# Mutational analysis of a nanobody designed against a phage G39P-domain protein

Target sequence: MTPPEVVRLLAIIATFDNRRVEESTIAAWSAVFDGTPWTFEECRQAVIRHARDSTDYLQPAHVIRGARIVRDEAERDERRQRALNPPPREVGVPKPENFDALVKQAQEEARAARSTG

Starting nanobody (VHH) sequence: QVQLQESGGGLVQAGGSLRLSCAASGRTYLIDPMGWFRQAPGKEREFVATVNWSGSNTVYADFVKGRFTLSRDNAKNMVYLQMNSLKPEDTAVYYCGAQNVLSDFDPGGEYDYWGQGTQVTVSS

Here is the predicted structure of the unmutated complex.
Amino acid sequence: MTPPEVVRLLAIIATFDNRRVEESTIAAWSAVFDGTPWTFEECRQAVIRHARDSTDYLQPAHVIRGARIVRDEAERDERRQRALNPPPREVGVPKPENFDALVKQAQEEARAARSTG
Amino acid sequence: QVQLQESGGGLVQAGGSLRLSCAASGRTYLIDPMGWFRQAPGKEREFVATVNWSGSNTVYADFVKGRFTLSRDNAKNMVYLQMNSLKPEDTAVYYCGAQNVLSDFDPGGEYDYWGQGTQVTVSS
Repeated sequence: MTPPEVVRLLAIIATFDNRRVEESTIAAWSAVFDGTPWTFEECRQAVIRHARDSTDYLQPAHVIRGARIVRDEAERDERRQRALNPPPREVGVPKPENFDALVKQAQEEARAARSTG
Repeated sequence: QVQLQESGGGLVQAGGSLRLSCAASGRTYLIDPMGWFRQAPGKEREFVATVNWSGSNTVYADFVKGRFTLSRDNAKNMVYLQMNSLKPEDTAVYYCGAQNVLSDFDPGGEYDYWGQGTQVTVSS
């Protein structure tokens, strides 16, 4: 999470427990989340989940563990949905006799898309 | 508690380039996103481009797509607008704007902080 995202998260947390959010609070939480892979949305859902399930004072570690759980549940649900509604199968075609021509055509289409984008 | 200052405006020939800079000072962790707007004489202020803190969400107005590039340097609290292939219709006062993170989550929404503007004049 970026420092502005940490500010947004702390504002949400403060609605539950009325904690003070000072520059030192923002700096400490930003340092904890620096280099972590969790998105703001995953962390926001972790905060709401903690508020639903616990009366413990919310610590950064609760958010990190909760964000991991949120991601793991989302990935499990995505695997389930893909199994129920698989994407159109891309038929694995063995390398065709004109494979080099197909690669060249794809490269030309990609260059054209970049030049117009 | 946030102040924005633009620089880099001036006079340039059609087809030329300019780079605008916006310096943010004060409590810069309170602002996201930051962006550029412009106002030509007798016209309303119009959206040009916006970028979030990480640079992962960058939005351009359709009329500037492909000619302008928005970037930021968070270590310096700077946002840059590289303007290429300038046209006379790009002549305007360019304003840096920013949203307060606590009041708005929509890059297309209202902006809370503004600079004083920098003049860009493109001669034919």

The target was a replicative helicase inhibitor G39P N-terminal domain-containing protein from unclassified Caudoviricetes. Its site combined loop residue Thr2 with a helical surface, where nonpolar Pro3, Pro4, Val7 and Ile26 were flanked by charged Arg8 and Glu23. The starting nanobody engaged it through all three complementarity-determining regions (CDRs).

All structures and binding outcomes were computed, and none was tested experimentally. Numbering ran sequentially along each chain, without an antibody scheme. Each variant was made from and compared with the working design, the best sequence up to that point.

## Variant 1

Between p.Tyr29Phe/p.Asn52Ser/p.Asn100Asp/p.Asp112Thr and the starting design, the better predicted binder was the starting design. In CDR1, Tyr29 had packed against target Val7, Glu23 and Ile26 and hydrogen-bonded to Glu23. Phenylalanine lacks the polar hydroxyl, which may have mattered, although the other mutations, at positions without steady contacts, could also have contributed.

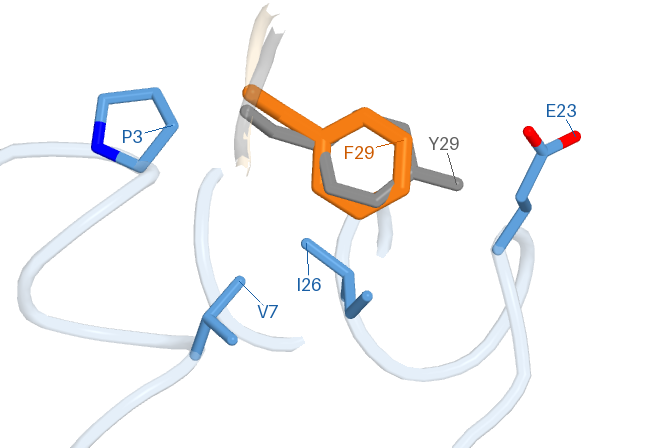
The p.Tyr29Phe mutation on the earlier pose, with the old side chain gray, the new one orange, and target Pro3, Val7, Glu23 and Ile26 blue. Throughout, dashed lines are the polar contacts of just the one model drawn; the discussion ignores those that don't recur across predictions.

## Variant 2

For p.Tyr29Phe/p.Trp53Asn/p.Leu102Ile/p.Phe105Arg, the interface was predicted to bind far worse. Trp53 in CDR2 had covered target Thr2, Pro3 and Pro4, while CDR3 Leu102 and Phe105 met target Val7 and Arg8, respectively. Aromatic rings stack well on prolines, so the small, polar Asn53 was a plausible liability, but no reliable pose emerged to support this.

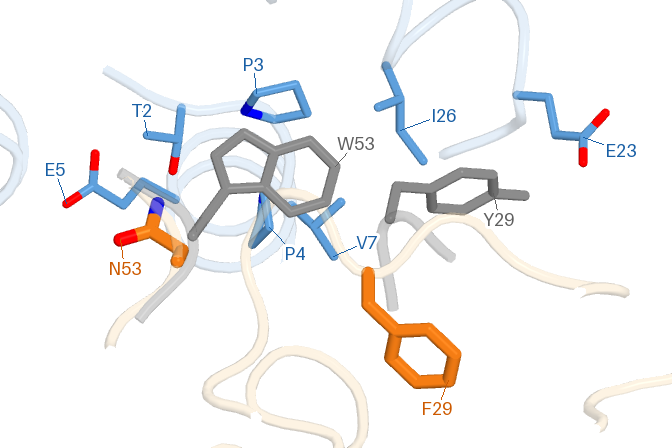
Mutations p.Tyr29Phe/p.Trp53Asn on the earlier pose, with target Pro3, Pro4, Val7 and Glu23.

## Variant 3

In p.Arg27Ala/p.Tyr29Gly, the modelled interaction was weakened. CDR1 Arg27 had formed a salt bridge with target Glu23, so the two truncations removed both partners of that carboxylate, along with the tyrosine ring. Glycine may also have loosened the loop.

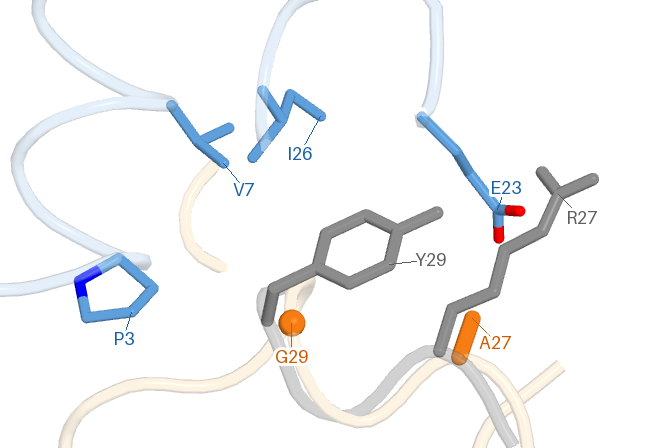
Mutations p.Arg27Ala/p.Tyr29Gly on the earlier pose, with target Val7, Glu23 and Ile26.

## Variant 4

The p.Tyr29His/p.Asp32Ser/p.Ser54Gly/p.Val101Pro change seemed to hurt predicted binding. Target Arg8 had been held by a salt bridge from CDR1 Asp32 and a backbone hydrogen bond from CDR3 Val101. Serine removed the charge and proline constrained the backbone, either of which could have disturbed this arrangement.

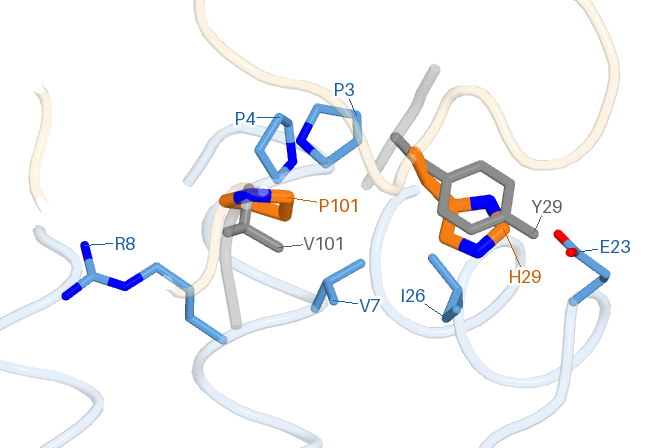
Mutations p.Tyr29His/p.Val101Pro beside target Pro4, Val7, Arg8 and Glu23.

## Variant 5

Introducing p.Asp32Glu/p.Trp53His/p.Phe105Lys/p.Glu110Asp appeared to diminish computed affinity. Both acidic swaps conserved charge. Histidine offered the target prolines a smaller, more polar ring than tryptophan and may have covered them less well, though the variant could not be placed with confidence.

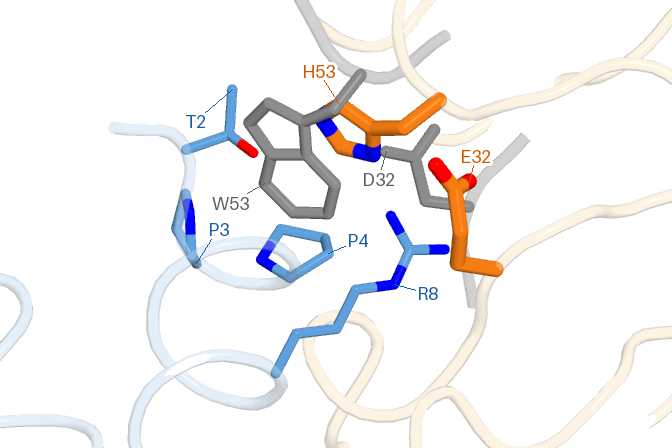
Mutations p.Asp32Glu/p.Trp53His beside target Thr2, Pro3, Pro4 and Arg8.

## Variant 6

Of p.Ile31Tyr/p.Asp32Gly/p.Ser54Met/p.Phe105Lys and the working design, the latter was predicted to bind far better. Binder Ile31 and Ser54 had only grazed target Pro4 and Thr2, respectively. Larger residues might have crowded this edge, while Gly32 had no side chain to rest against target Pro4.

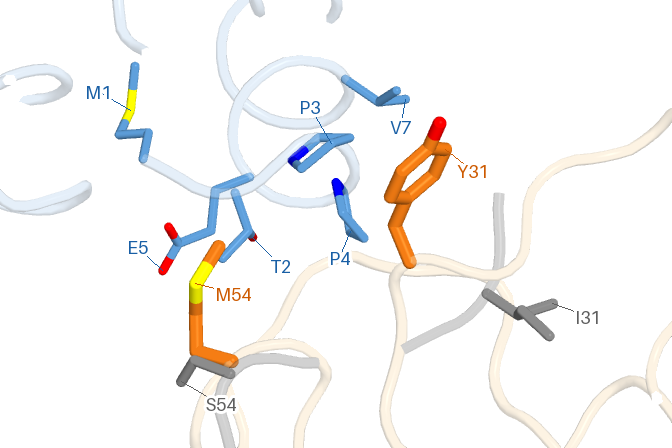
Mutations p.Ile31Tyr/p.Ser54Met on the earlier pose, with target Thr2, Pro3 and Pro4.

## Variant 7

For p.Trp53Glu/p.Val101Ile/p.Leu102Val/p.Phe105Tyr, the modelled interface bound worse. Glutamate put a charge where a ring had covered the target prolines, probably a poor match. Binder Val101 and Leu102 had both leaned on target Val7, where even conservative changes of shape could have altered the fit.

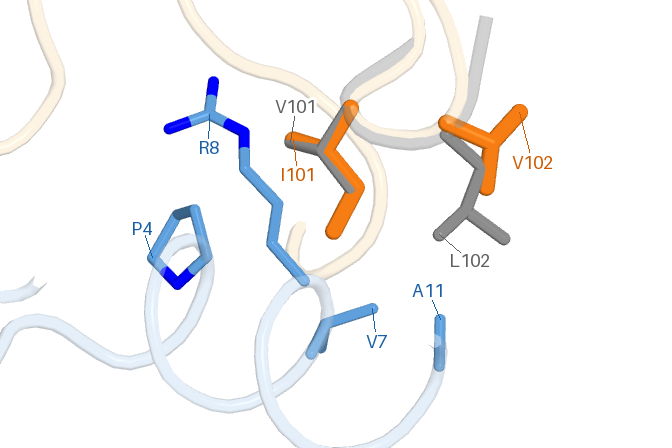
Mutations p.Val101Ile/p.Leu102Val on the earlier pose, with target Pro4, Val7, Arg8 and Ala11.

## Variant 8

In p.Tyr29Phe/p.Asp32Pro/p.Ser54Leu/p.Phe105Ile, the predicted interaction was greatly weakened, and the starting sequence remained the working design. CDR1 lost the polar groups that had engaged target Glu23 and Arg8, and Pro32 may have distorted the loop. Without a dependable pose, the cause stayed uncertain.

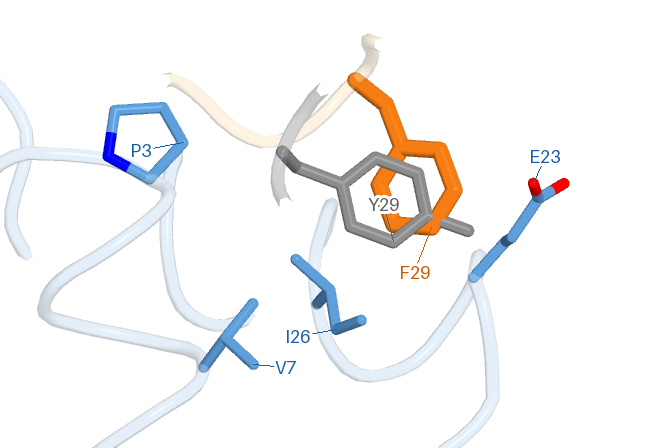
The p.Tyr29Phe mutation on the earlier pose, with target Pro3, Val7, Glu23 and Ile26.

## Variant 9

The p.Trp53Tyr/p.Phe105Arg change seemed to help predicted binding, and this variant became the working design. Binder Tyr53 preserved the aromatic packing on target Thr2, Pro3 and Pro4, whereas Arg105 made no lasting contact. The pose shifted, and target Arg8 lost its salt bridge to binder Asp32 and its backbone hydrogen bond to Val101. The contacts therefore did not explain the gain.

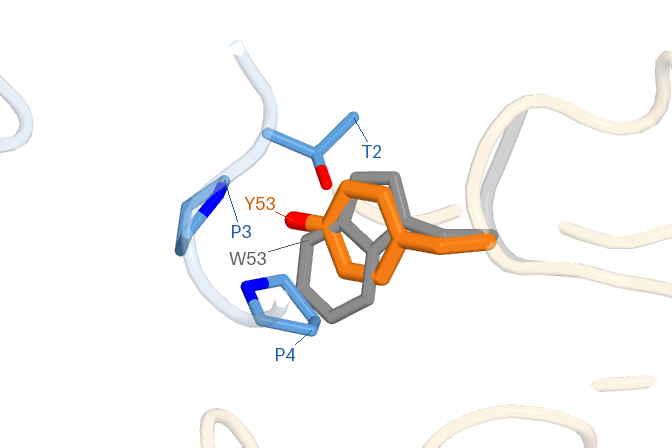
The p.Trp53Tyr mutation beside target Thr2, Pro3 and Pro4, with the previous binder overlaid on the new pose.

## Variant 10

Introducing p.Leu30Val/p.Tyr53Arg/p.Arg105Asn/p.Pro107Lys appeared to diminish computed affinity sharply. Of these binder positions, only Tyr53 had packed substantially against the target, while Leu30 merely brushed target Val7. Flexible, charged arginine was probably a poor substitute for a ring over the prolines.

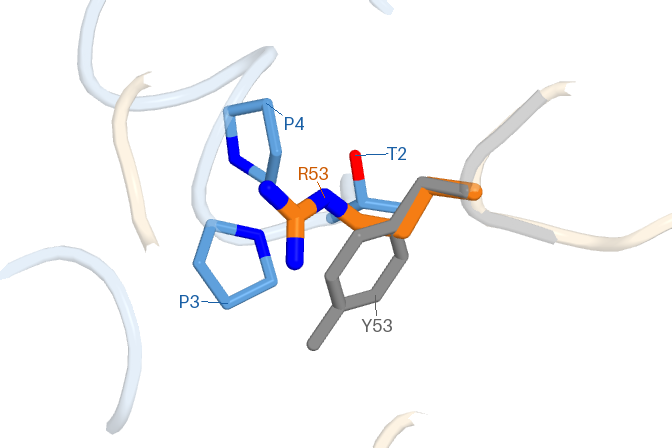
The p.Tyr53Arg mutation on the earlier pose, with target Thr2, Pro3 and Pro4.

## Variant 11

Between p.Tyr29Arg/p.Pro33Asn and the working design, the better predicted binder was the working design. Arginine could in principle pair with target Glu23, the hydrogen-bond partner of binder Tyr29, but no reliable pose was obtained. CDR1 Pro33 had made no steady contact, and the contacts left the decline unexplained.

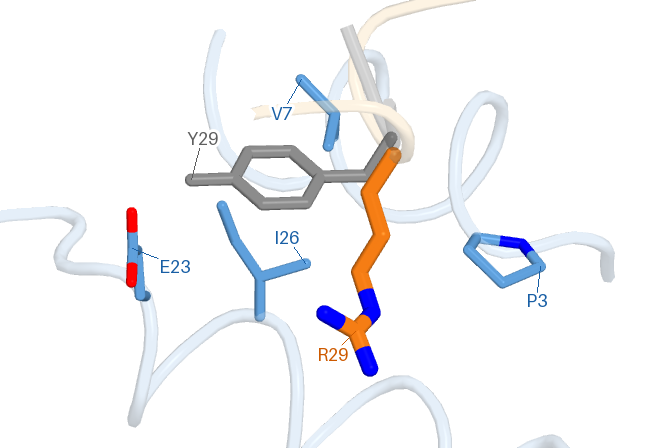
The p.Tyr29Arg mutation on the earlier pose, with target Val7, Glu23 and Ile26.

## Variant 12

For p.Tyr29Arg/p.Ile31Val/p.Tyr53Trp/p.Val101Thr, the interface was predicted to bind better, and all four mutations were carried forward. In a shifted pose, binder Arg29 formed a salt bridge with target Glu23 and lay against Pro3, Ile26 and Ala27. Binder Thr101, similar in shape to valine, still met target Pro4, Val7 and Arg8, and positions 31 and 53 kept their contacts.

Binder Arg27, Leu30 and Leu102 gained packing against target Glu23, Val7 and Arg8, respectively, which may have explained the improvement. The contrast with variant 11 suggested that the outcome with Arg29 depended on the accompanying mutations.

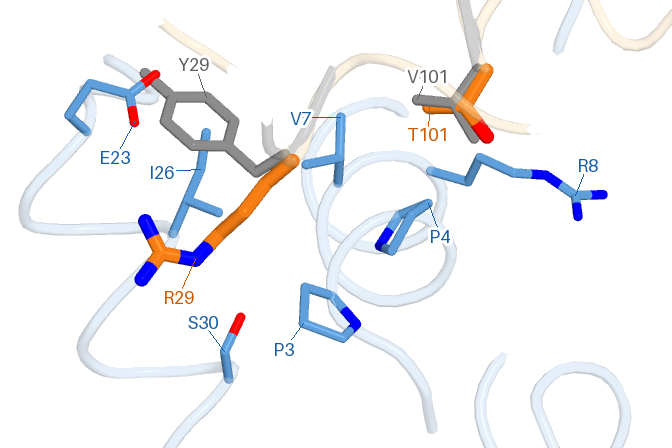
Mutations p.Tyr29Arg/p.Val101Thr beside target Pro3, Arg8, Glu23 and Ile26, with the previous binder overlaid.

## Variant 13

In p.Thr101Arg/p.Leu102Phe/p.Ser103Arg/p.Asp104Leu, the modelled interaction was greatly weakened. In the working design, CDR3 Asp104 formed a salt bridge with target Arg8. The variant removed that acid, added two positive charges and enlarged both residues lying on target Val7 and Arg8, making repulsion and crowding plausible causes.

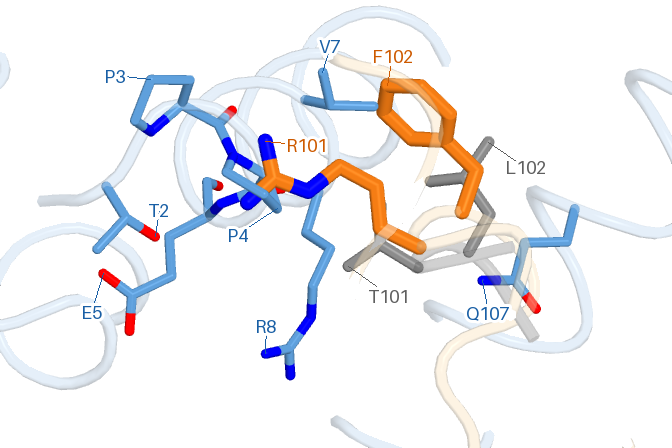
Mutations p.Thr101Arg/p.Leu102Phe on the earlier pose, with target Pro4, Val7 and Arg8.

## Variant 14

The p.Arg29Leu/p.Leu30Lys/p.Asp32Glu/p.Thr101Phe change seemed to hurt predicted binding severely. Binder Leu29 could not pair with target Glu23, and Lys30 brought a charge to a position that had rested on nonpolar target Val7. Phenylalanine may also have been too large for the space at binder position 101.

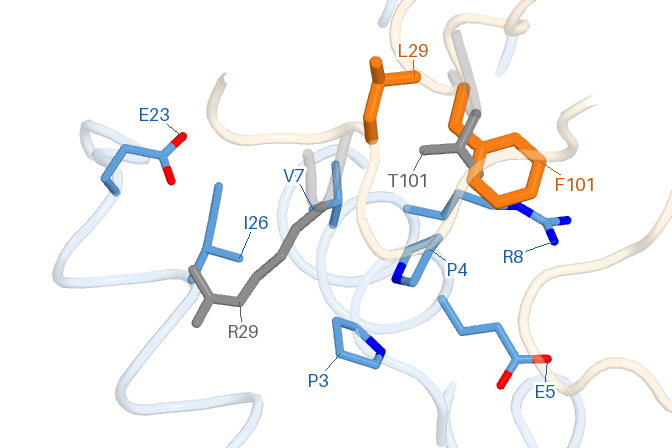
Mutations p.Arg29Leu/p.Thr101Phe on the earlier pose, with target Pro4, Val7, Arg8 and Glu23.

## Variant 15

Introducing p.Arg29Tyr/p.Thr101Val/p.Asp104Asn/p.Arg105Tyr appeared to diminish computed affinity. Binder Tyr29 replaced the salt bridge to target Glu23 with a hydrogen bond, and neutral Asn104 disengaged from target Arg8. As the pose shifted, binder Leu30 and Leu102 lost their packing on target Val7 and Arg8, respectively. Binder Val101 regained its backbone hydrogen bond to Arg8 and Tyr105 grazed that residue, apparently too little to compensate.

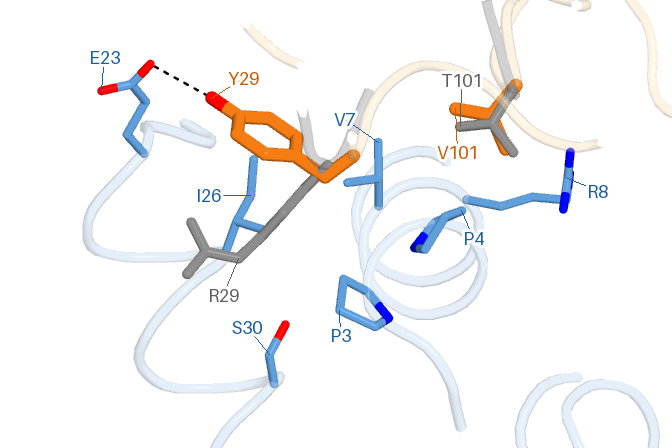
Mutations p.Arg29Tyr/p.Thr101Val beside target Pro3, Arg8, Glu23 and Ile26.

## Variant 16

Of p.Asp32Glu/p.Pro33Asn/p.Trp53Tyr/p.Gly108Arg and the working design, the better predicted binder was the variant, which was carried forward. Binder Glu32 and Tyr53 kept their predecessors' packing around target Pro4, while Asn33 and Arg108 made no steady contact.

The pose shifted, and target Arg8 lost its salt bridge to binder Asp104 but gained a hydrogen bond from Thr101 and packing from Arg105. These gains may have outweighed the cost of bringing two arginines together, but no single mutation could be credited.

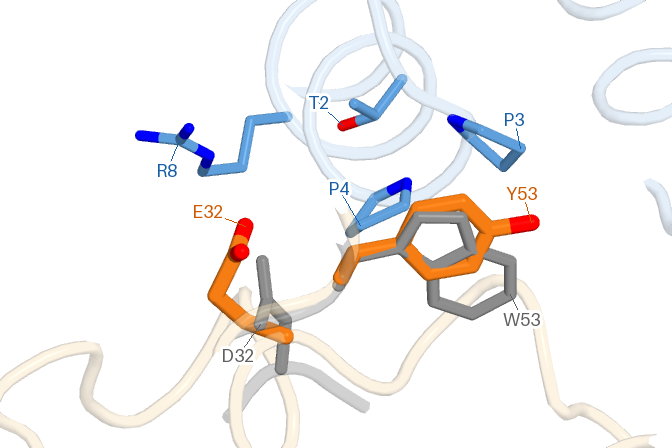
Mutations p.Asp32Glu/p.Trp53Tyr beside target Thr2, Pro3, Pro4 and Arg8.

## Variant 17

For p.Arg29Tyr/p.Tyr53Lys/p.Thr101Val/p.Arg105Phe, the interface was predicted to bind far worse. All four binder positions had touched the target. Lysine removed the ring over the target prolines, and valine removed a hydroxyl near target Arg8. Either could have contributed, though no trustworthy pose resulted.

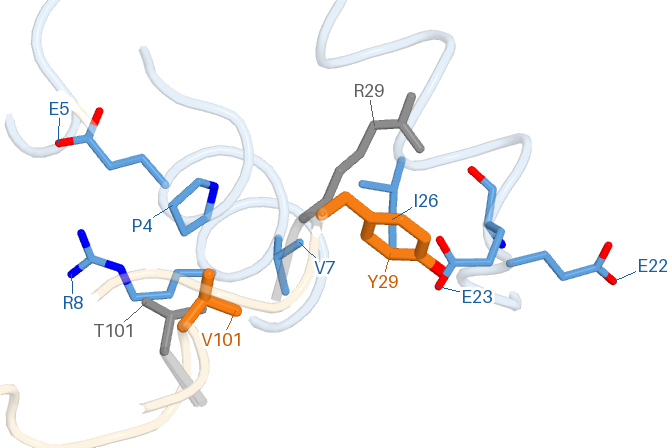
Mutations p.Arg29Tyr/p.Thr101Val on the earlier pose, with target Val7, Arg8, Glu23 and Ile26.

## Final design and target preferences

Variant 16 was the best overall, with a confidently modelled interface and far better predicted binding than the start. It carried p.Tyr29Arg/p.Ile31Val/p.Asp32Glu/p.Pro33Asn/p.Trp53Tyr/p.Val101Thr/p.Phe105Arg/p.Gly108Arg.

Final sequence: QVQLQESGGGLVQAGGSLRLSCAASGRTRLVENMGWFRQAPGKEREFVATVNYSGSNTVYADFVKGRFTLSRDNAKNMVYLQMNSLKPEDTAVYYCGAQNTLSDRDPRGEYDYWGQGTQVTVSS

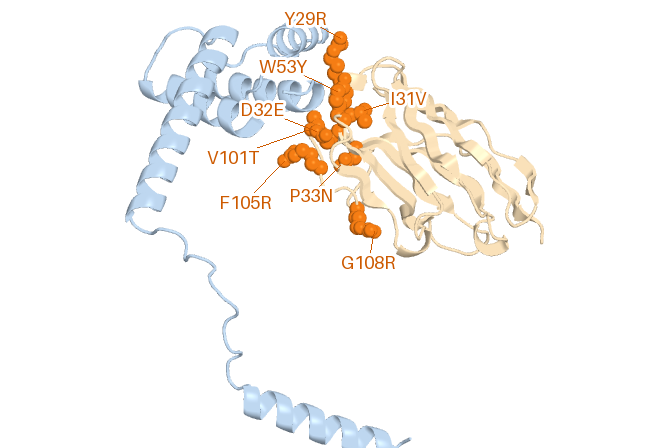
The final complex, with the target pale blue, the binder pale orange and side chains differing from the start as orange spheres.

In CDR1, the predictions favored positively charged Arg27 paired with target Glu23, nonpolar Leu30 on target Val7, and Glu32 or Asp32 against target Pro4. The long Arg29 side chain lay across target Pro3, Ile26 and Ala27, without its earlier salt bridge. In CDR2, they favored tyrosine or tryptophan at position 53 over target Thr2, Pro3 and Pro4. In CDR3, compact Thr101 and aliphatic Leu102 covered target Val7 and Arg8, with the threonine hydrogen-bonded to Arg8 and binder Arg105 packed alongside. A salt bridge to Arg8 was dispensable.

The predictions disfavored variants with small or charged residues at binder position 53, bulky residues or proline at 101, no acid at 32, or truncated side chains at 27 and 29. Because every variant combined mutations, these preferences remained inferences from combinations.